Shaping a nanobody against ASZ1

How can one small protein face accommodate both oily aromatic rings and charged side chains? This site on the ASZ1 protein of Neognathae poses that problem: its helices and loops present phenylalanine, tryptophan and tyrosine alongside lysine, aspartate and glutamine. Rings favor shelter from water, while polar groups that give up water need new partners. All structures and outcomes here are computed predictions, not laboratory measurements.

The target sequence is MLQADKNEALKKALFRGDASLIEELLNSGISIETSFQFGWTPLMCAASVANFAVVRLLLDRGANACFEIDKYTVLMAACTAQASEENILNTVELLLSRNADPNLTCRY

The starting nanobody is QVQLQESGGGLVQAGGSLRLSCAASGNTFSNMPMGWYRQAPGKEREFVAGIIFEFPTYADSVKGRFTISRDNAKNTVYLQMNSLKPEDTAVYYCAAMILGSYEDYWGQGTQVTVSS

Backbone model:
């Protein structure tokens, strides 16, 4: 599978919440900090759909909870998700518990 | 489906200015991530500028010279390009991403040519 095809498969899996495929692709060597369009990371993609299980999976594998693109943070992506209020709140609480804060320098 | 239509490209002398526009239509969102990439002949497509909600970002090579802005009522993004250099010569592509989707969208491109 070409590298571009693997990146696209990972992006699809992130938005679908396909945890087993996400793990397979990460284990195949795709960086957990790989960059999609506009510089989005896997964690930012998962946060944007407020998928708690996928966000936890990525954080447990060392994804940077403090990632930002010129002040647009992973936390902001979660807060603006098109998802239930419950899913948004749970995802935001998870990110905060892992030191996601637009004003903090992350050390993990 | 999202459709992107660029306009505003053309020929300009070094030091001049151009303003590019990109109108989005179809299944768009207010504040959807939008921006600009460019591709010179024989080179890979490279990021120029993007805007997510109200947060602009810029490639280092254009910072201070280019300004991205958005009109959410028209679903249109603008790229004001000042102090143009011959190395800015490229096809400029509008790009958009639908939040919560794996789909990326691209315009057909508009040529910008900066003469010495």
């Amino acid at each position: 599978m070409l590298q571009a095809d693997k990146n696209e498969a990972l992006k699809k899996a992130l938005f679908r919440g396909d945890a087993s495929l996400i793990e397979e692709l990460l284990n195949s060597g795709i960086s957990i900090e790989t960059s999609f369009q506009f510089g989005w990371t896997p964690l930012m993609c998962a946060a944007s759909v407020a998928n708690f299980a996928v966000v936890r999976l990525l954080l447990d594998r060392g994804a940077n909870a403090c990632f930002e693109i010129d002040k647009y943070t992973v936390l902001m992506a979660a807060c603006t998700a098109q998802a239930s209020e419950e899913n948004i709140l749970n995802t935001v609480e998870l990110l905060l518990s892992r030191n996601a804060d637009p004003n903090l320098t992350c050390r993990y | 489906q999202v459709q992107l239509q660029e306009s505003g490209g053309g020929l300009v002398q070094a030091g001049g200015s151009l303003r590019l526009s990109c109108a989005a239509s179809g299944n768009t969102f207010s504040n959807m991530p939008m921006g600009w990439y460019r591709q010179a002949p024989g080179k890979e497509r490279e990021f120029v500028a993007g805007i997510i909600f109200e947060f602009p970002t810029y490639a280092d090579s254009v910072k201070g010279r280019f300004t991205i802005s958005r009109d959410n009522a028209k679903n249109t993004v603008y790229l004001q390009m000042n102090s143009l250099k011959p190395e800015d010569t490229a096809v400029y592509y509008c790009a958009a991403m639908i939040l919560g989707s794996y789909e990326d969208y691209w315009g057909q491109g508009t040529q910008v040519t900066v003469s010495s």

Residues are numbered sequentially along each chain, without an antibody numbering scheme. At the start, the binder's Pro33 in CDR1, framework Tyr37 and Met97 in CDR3 surround the target's Phe38. CDR2 lies against the target's Tyr72 and nearby residues, while CDR3 also reaches its Trp40, Lys11 and Lys12. Each step alters the parent, meaning the best design so far.

What happens with p.Leu99Met + p.Tyr102His, both in CDR3? The pair is expected to hurt. In the parent, Leu99 rests on the target's Trp40, and Tyr102 lies against its Lys11 and Lys12, with a backbone hydrogen bond to Lys11. The variant has no reliable placement, so neither substitution can be singled out, and the parent stays.

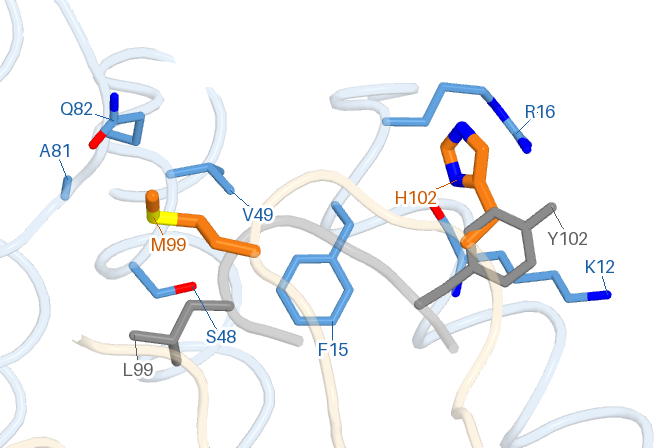
The sites of p.Leu99Met + p.Tyr102His are shown with the target's Lys12, Phe15 and Val49, with old side chains gray, new ones orange and target residues blue. Dashes in these pictures mark polar contacts in a single prediction; a bond that most other predictions lack is treated as absent in the text.

How does p.Ile98Leu + p.Leu99Ile, a swap of neighboring isomers, fare? It is superior by the score and becomes the parent. Binder position 98 makes no lasting contact either way. Ile99 keeps the target's Trp40 and adds its Ser48, while the binder's Pro33 also reaches Trp40. Branching nearer the backbone may suit this surface, though the two substitutions are not separated.

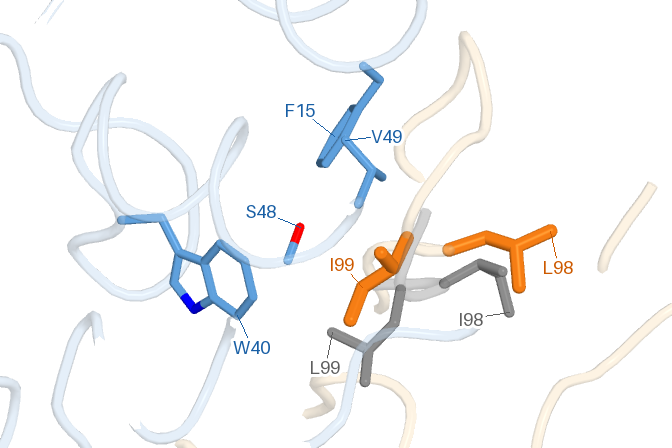
The swap p.Ile98Leu + p.Leu99Ile appears with the target's Phe15, Trp40 and Ser48.

What does p.Tyr102Pro do to CDR3? It is predicted to be advantageous and is carried forward. In the current parent, Tyr102 lies on the target's Lys12 and Arg16. Proline contacts Lys11, Lys12 and Phe15 instead and restores the backbone hydrogen bond to Lys11, although the contacts just gained with Trp40 and Ser48 lapse. Its compact ring plausibly steadies the loop against the helix.

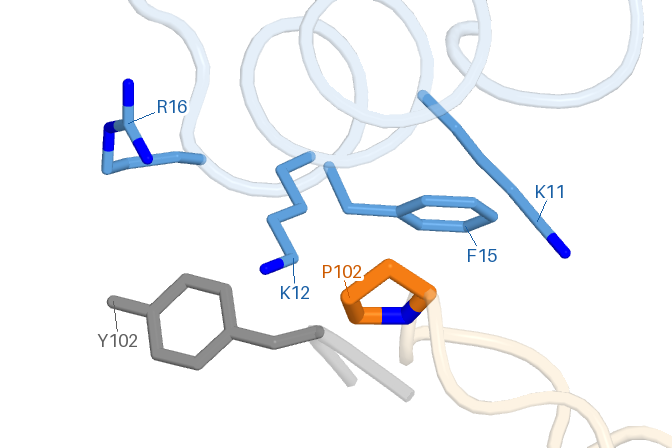
The substitution p.Tyr102Pro is drawn with the target's Lys11, Lys12, Phe15 and Arg16.

And p.Pro33Arg, in CDR1? This is expected to hurt badly. Proline sits on the target's Phe38, whereas arginine only grazes its Asp70 and Tyr72, and CDR2 loses contacts, including the hydrogen bond from binder Thr57 to Asp70. A long, charged chain seems a poor replacement for a compact nonpolar ring here.

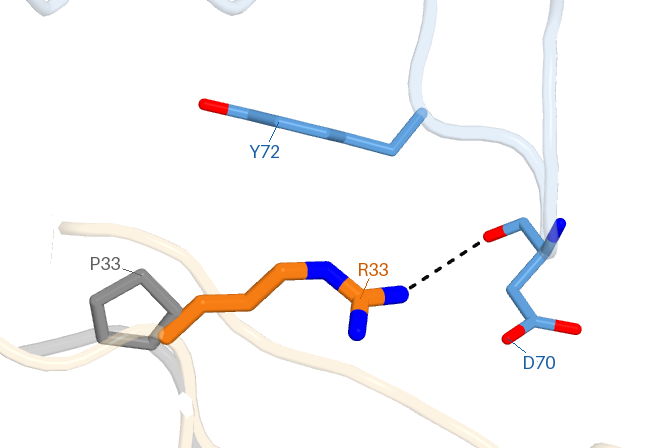
With the old binder laid onto the new pose, p.Pro33Arg is shown with the target's Asp70 and Tyr72.

What follows from p.Asp104Ser in CDR3? The prediction is that it is very damaging. Aspartate forms a salt bridge with the target's Lys11 and touches its Gln37. Serine offers a hydrogen bond to Gln37 but no charge for the lysine, and binder Ile99 slips off the target's Trp40. The ion pair probably helps anchor the loop.

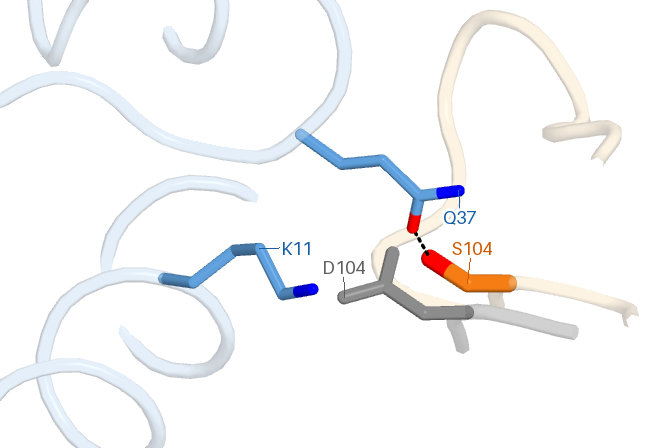
Here p.Asp104Ser appears with the target's Lys11 and Gln37.

How is p.Phe53Trp received in CDR2? It is predicted to be tolerated, without a gain, so the parent remains. Both rings lie on the target's Tyr72 and Thr80. Extra packing around the target's Phe38 and Trp40 comes as binder Pro102 loses Lys11 and Phe15, and these effects may cancel.

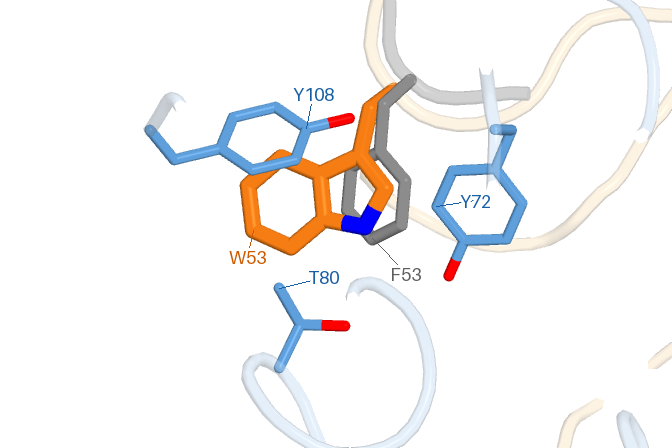
The substitution p.Phe53Trp is shown with the target's Tyr72 and Thr80.

What about p.Pro33Arg + p.Ala96Gly? The combination is far inferior by the score. Arg33 now lies on the target's Phe38 and Trp40, and Gly96 in CDR3 only brushes Phe38, as alanine did. Yet CDR2 again loses contacts with the target's Tyr72 and Asp70. Since the arginine fares badly alone, little can be learned about glycine.

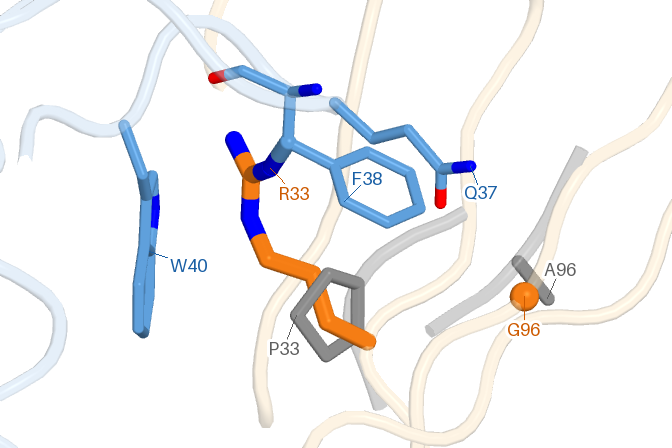
The pair p.Pro33Arg + p.Ala96Gly is drawn with the target's Gln37, Phe38 and Trp40.

Where does p.Phe55Tyr + p.Pro102Ala leave the design? It comes out about level by the score and is not adopted. In CDR2, Phe55 touches the target's Lys71, Tyr72 and Met76, but tyrosine keeps only Tyr72. Ala102 retains only the target's Lys12. New packing of binder Tyr37 and Ala95 on the target's Phe38 may compensate.

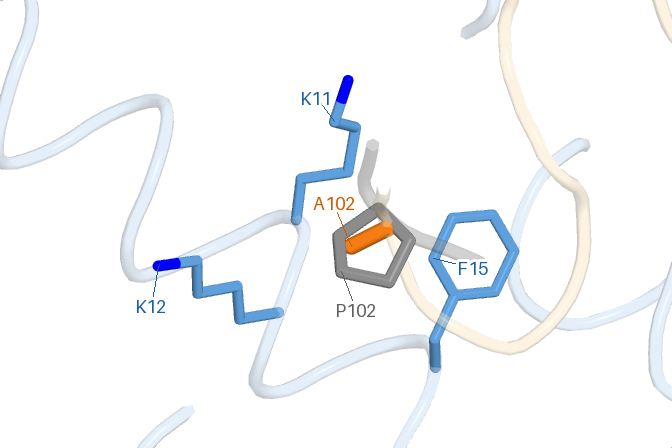
This view shows p.Pro102Ala with the target's Lys11, Lys12 and Phe15.

Does p.Ser101Val matter in CDR3? It is expected neither to help nor to hurt, and the parent is kept. Serine and valine both just skim the target's Phe15, so the added nonpolar surface apparently finds little to cover. A new contact between binder Ala95 and the target's Phe38 brings no clear benefit.

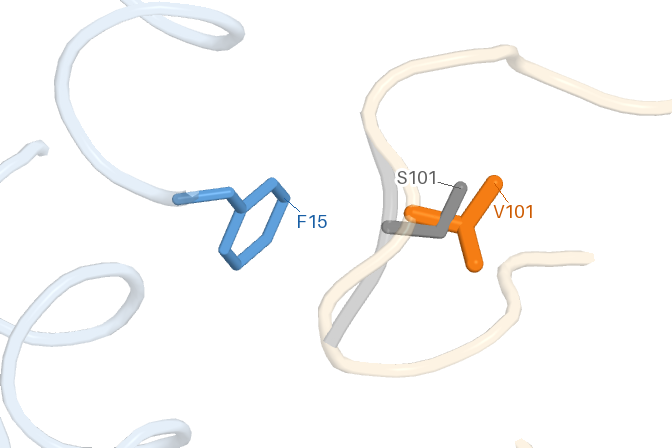
The substitution p.Ser101Val appears with the target's Phe15.

What comes of p.Ala96Arg? It is predicted to be severely damaging. The parent's alanine makes only glancing contact with the target's Gln37 and Phe38, yet with arginine the model cannot settle on a binding arrangement. There may be no room for a long, charged side chain so near that ring.

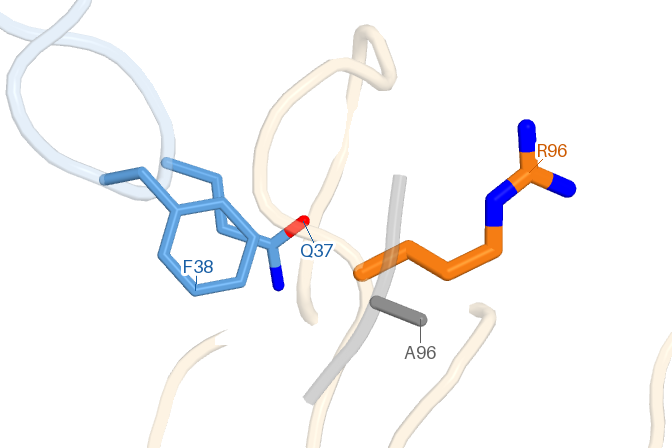
The p.Ala96Arg variant is laid onto the parent's pose, with the target's Gln37 and Phe38.

How do two glycine replacements, p.Gly35Met + p.Gly100Val, turn out? Together they are expected to hurt greatly. Gly35 in CDR1 sits just beside the target's Phe38, and Gly100 in CDR3 skims its Phe15, Ser48 and Val49. No dependable complex emerges. Either added side chain might crowd the target or distort the binder.

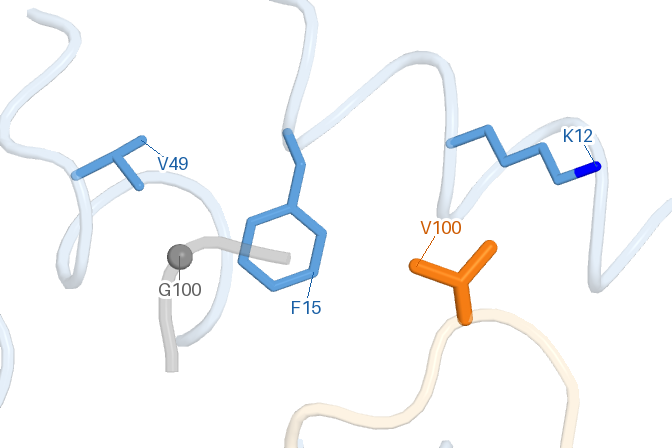
On the parent's pose, p.Gly100Val is shown with the target's Lys12, Phe15 and Val49.

What is the effect of p.Met34Phe + p.Pro102Leu? By the score, it is much inferior. Position 34 in CDR1 hardly touches the target's Phe38 with either residue. Leu102 keeps only the target's Lys12, but so did alanine in a variant that held level, and some packing is gained elsewhere. The contacts do not explain so large a drop.

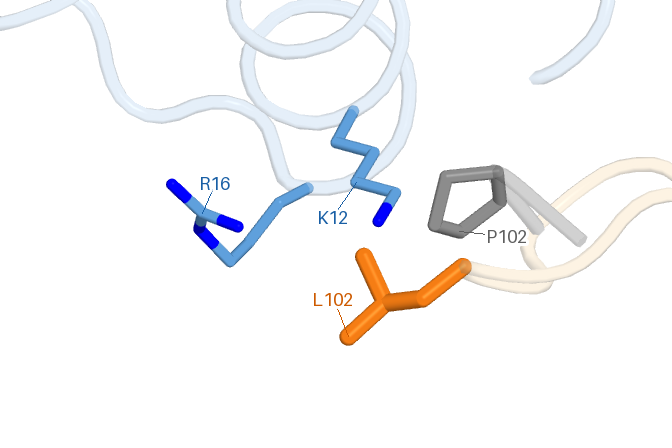
With the old binder laid onto the new pose, p.Pro102Leu appears with the target's Lys12 and Arg16.

What happens when p.Pro33Tyr + p.Met34Tyr puts two aromatic rings into CDR1? The pair is predicted to be damaging. Tyr33 covers the target's Trp40 as well as Phe38, while Tyr34 stays marginal. Meanwhile, binder Ile99 loses Trp40 and binder Phe55 loses the target's Lys71 and Met76. The added bulk may gain contact at the expense of the other loops.

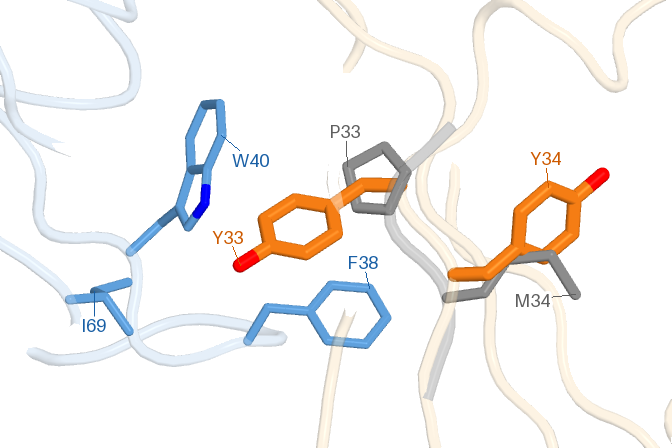
The pair p.Pro33Tyr + p.Met34Tyr is shown with the target's Phe38, Trp40 and Ile69.

And p.Gly35Val by itself? It is expected to hurt severely. Where glycine lightly borders the target's Phe38, valine leaves the binder without a convincing placement. This single substitution suggests that the space glycine leaves open is needed, perhaps to admit the target's ring.

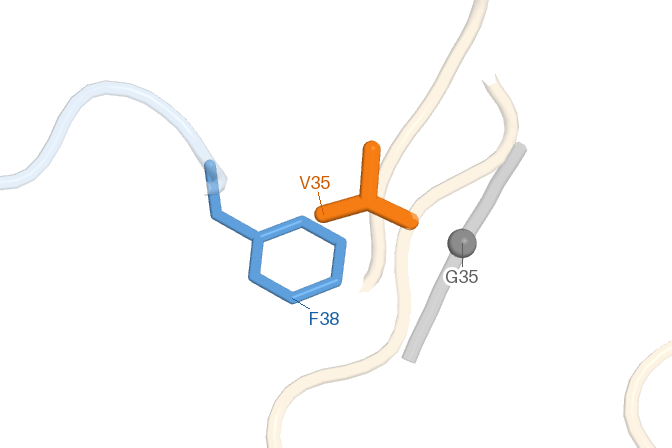
The p.Gly35Val variant is laid onto the parent's pose, with the target's Phe38.

How does p.Phe53Tyr + p.Leu98Ile compare? It is superior by the score and becomes the parent, restoring the original Ile98, which still makes no lasting contact. Tyr53 keeps the target's Thr80 but leaves its Tyr72. Binder Tyr37 and Phe47 gain packing on the target's Phe38, and a backbone hydrogen bond from binder Tyr58 to the target's Asp70 replaces the bond from Thr57. These gains may outweigh Pro102 losing Phe15 and its bond to Lys11 on the target, but neither substitution earns the credit alone.

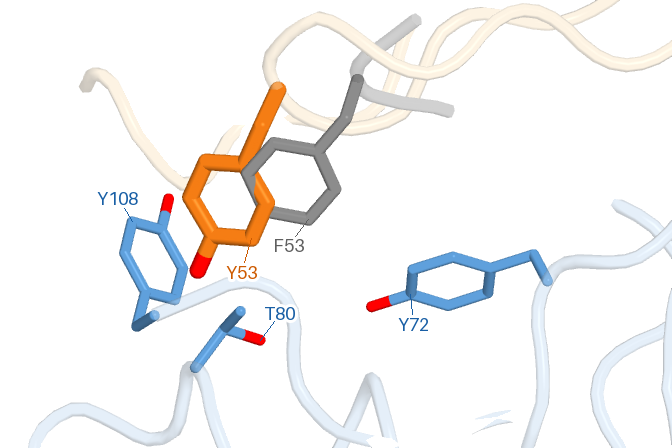
The substitution p.Phe53Tyr is drawn with the target's Tyr72 and Thr80.

What does p.Ala96Pro bring? It is predicted to be highly damaging. Alanine's light contact with the target's Gln37 and Phe38 gives way to an unresolved binding arrangement. Proline removes a backbone hydrogen-bond donor and may distort the base of CDR3. As with arginine, a position with little contact proves sensitive.

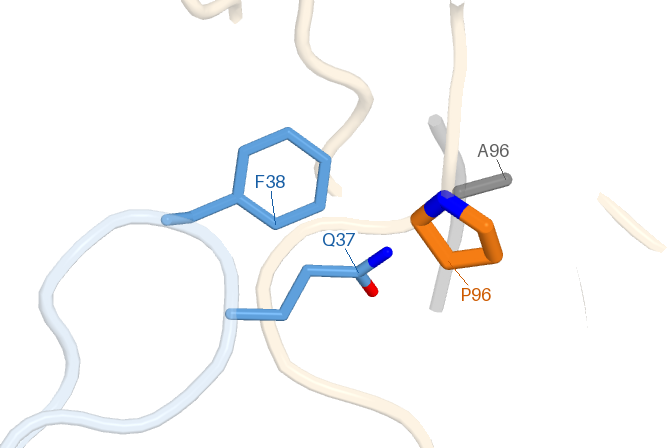
On the parent's pose, p.Ala96Pro is shown with the target's Gln37 and Phe38.

What results from p.Pro33Arg + p.Pro102Arg? This is far inferior by the score, and the binder shifts. Arg33 trades the target's Phe38 for a hydrogen bond to its Ser48 backbone, while Arg102 moves from the target's Lys12 to its Tyr72. Binder Tyr37 loses its hydrogen bond to the Phe38 backbone. Added positive charge may sit poorly near the target's lysines, though Arg33 alone was already costly.

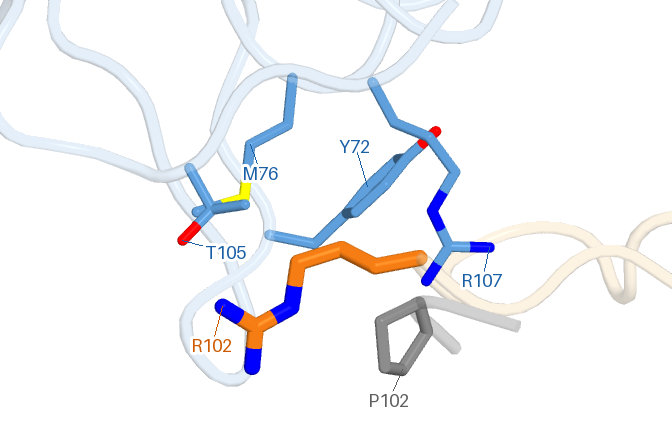
With the old binder laid onto the new pose, p.Pro102Arg appears with the target's Tyr72 and Met76.

How does p.Gly35Ile + p.Gly100Tyr fare? It is expected to hurt a great deal. The two glycines lie lightly against the target, one at Phe38 and the other at Phe15 and Val49, and the variant yields no trustworthy complex. Crowding at binder position 35 could suffice to explain this, so the effect of Tyr100 remains unknown.

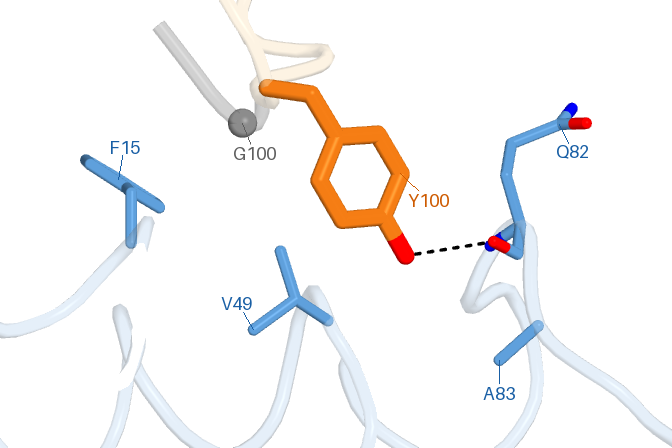
The substitution p.Gly100Tyr is shown with the target's Phe15, Val49 and Gln82.

What about p.Phe55Gly + p.Asp104Glu? The pair is predicted to be advantageous and is carried forward, with a shifted pose. Gly55 gives up phenylalanine's packing on the target's Lys71, Tyr72 and Met76 for a backbone hydrogen bond to its Asp70. Binder Ile52 also bonds to Asp70 and moves from the target's Trp40 and Tyr72 to its Phe38 and Ile69. Glu104 preserves the salt bridge to the target's Lys11. Glycine may let CDR2 wrap around the aspartate, although the longer acid could contribute too.

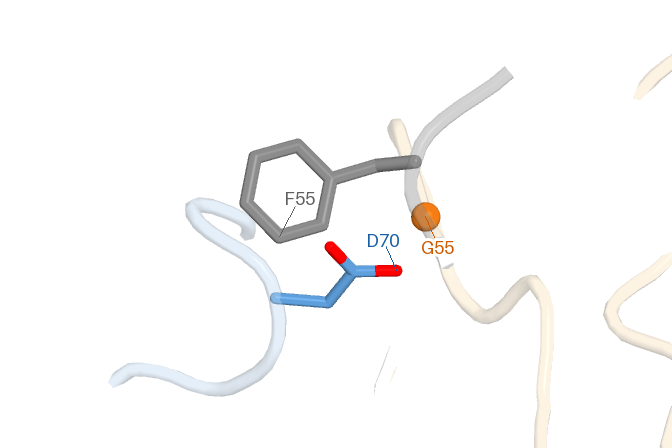
With the old binder laid onto the new pose, p.Phe55Gly is shown with the target's Asp70.

That variant is the best overall, far superior to the start by the score and with a confidently predicted interface. It carries p.Phe53Tyr + p.Phe55Gly + p.Leu99Ile + p.Tyr102Pro + p.Asp104Glu.

Its sequence is QVQLQESGGGLVQAGGSLRLSCAASGNTFSNMPMGWYRQAPGKEREFVAGIIYEGPTYADSVKGRFTISRDNAKNTVYLQMNSLKPEDTAVYYCAAMIIGSPEEYWGQGTQVTVSS

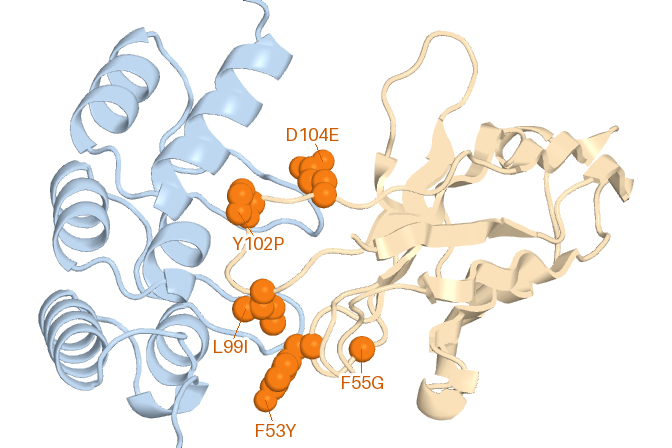
The whole final complex shows the target in pale blue and the binder in pale orange, with side chains that differ from the start as orange spheres.

So what does this target want? The predictions favor a nonpolar enclosure for its Phe38, built from binder Pro33, Tyr37, Phe47, Ile52, Ala95 and Met97, with Tyr37 also bonding to the target's backbone. Aliphatic Met97 and Ile99 cover the target's Trp40. Its Lys11 is best met by an acid at binder position 104, while compact Pro102 fits against its Lys11, Lys12 and Phe15.

In CDR2, the favored design offers the target's Asp70 backbone hydrogen bonds from binder residues 52 to 55. It keeps an aromatic ring at 53 against the target's Lys71, Tyr72 and Met76, and pairs binder Glu54 with Lys71.

The predictions argue against arginine at binder position 33, added bulk at Gly35, arginine or proline at 96, and loss of the charge at 104. Enlarging Met34 or Gly100 is suspect too, though each was tried only alongside another substitution. Above all, they favor leaving room around the target's Phe38, where a binder residue with little contact is not necessarily free to change.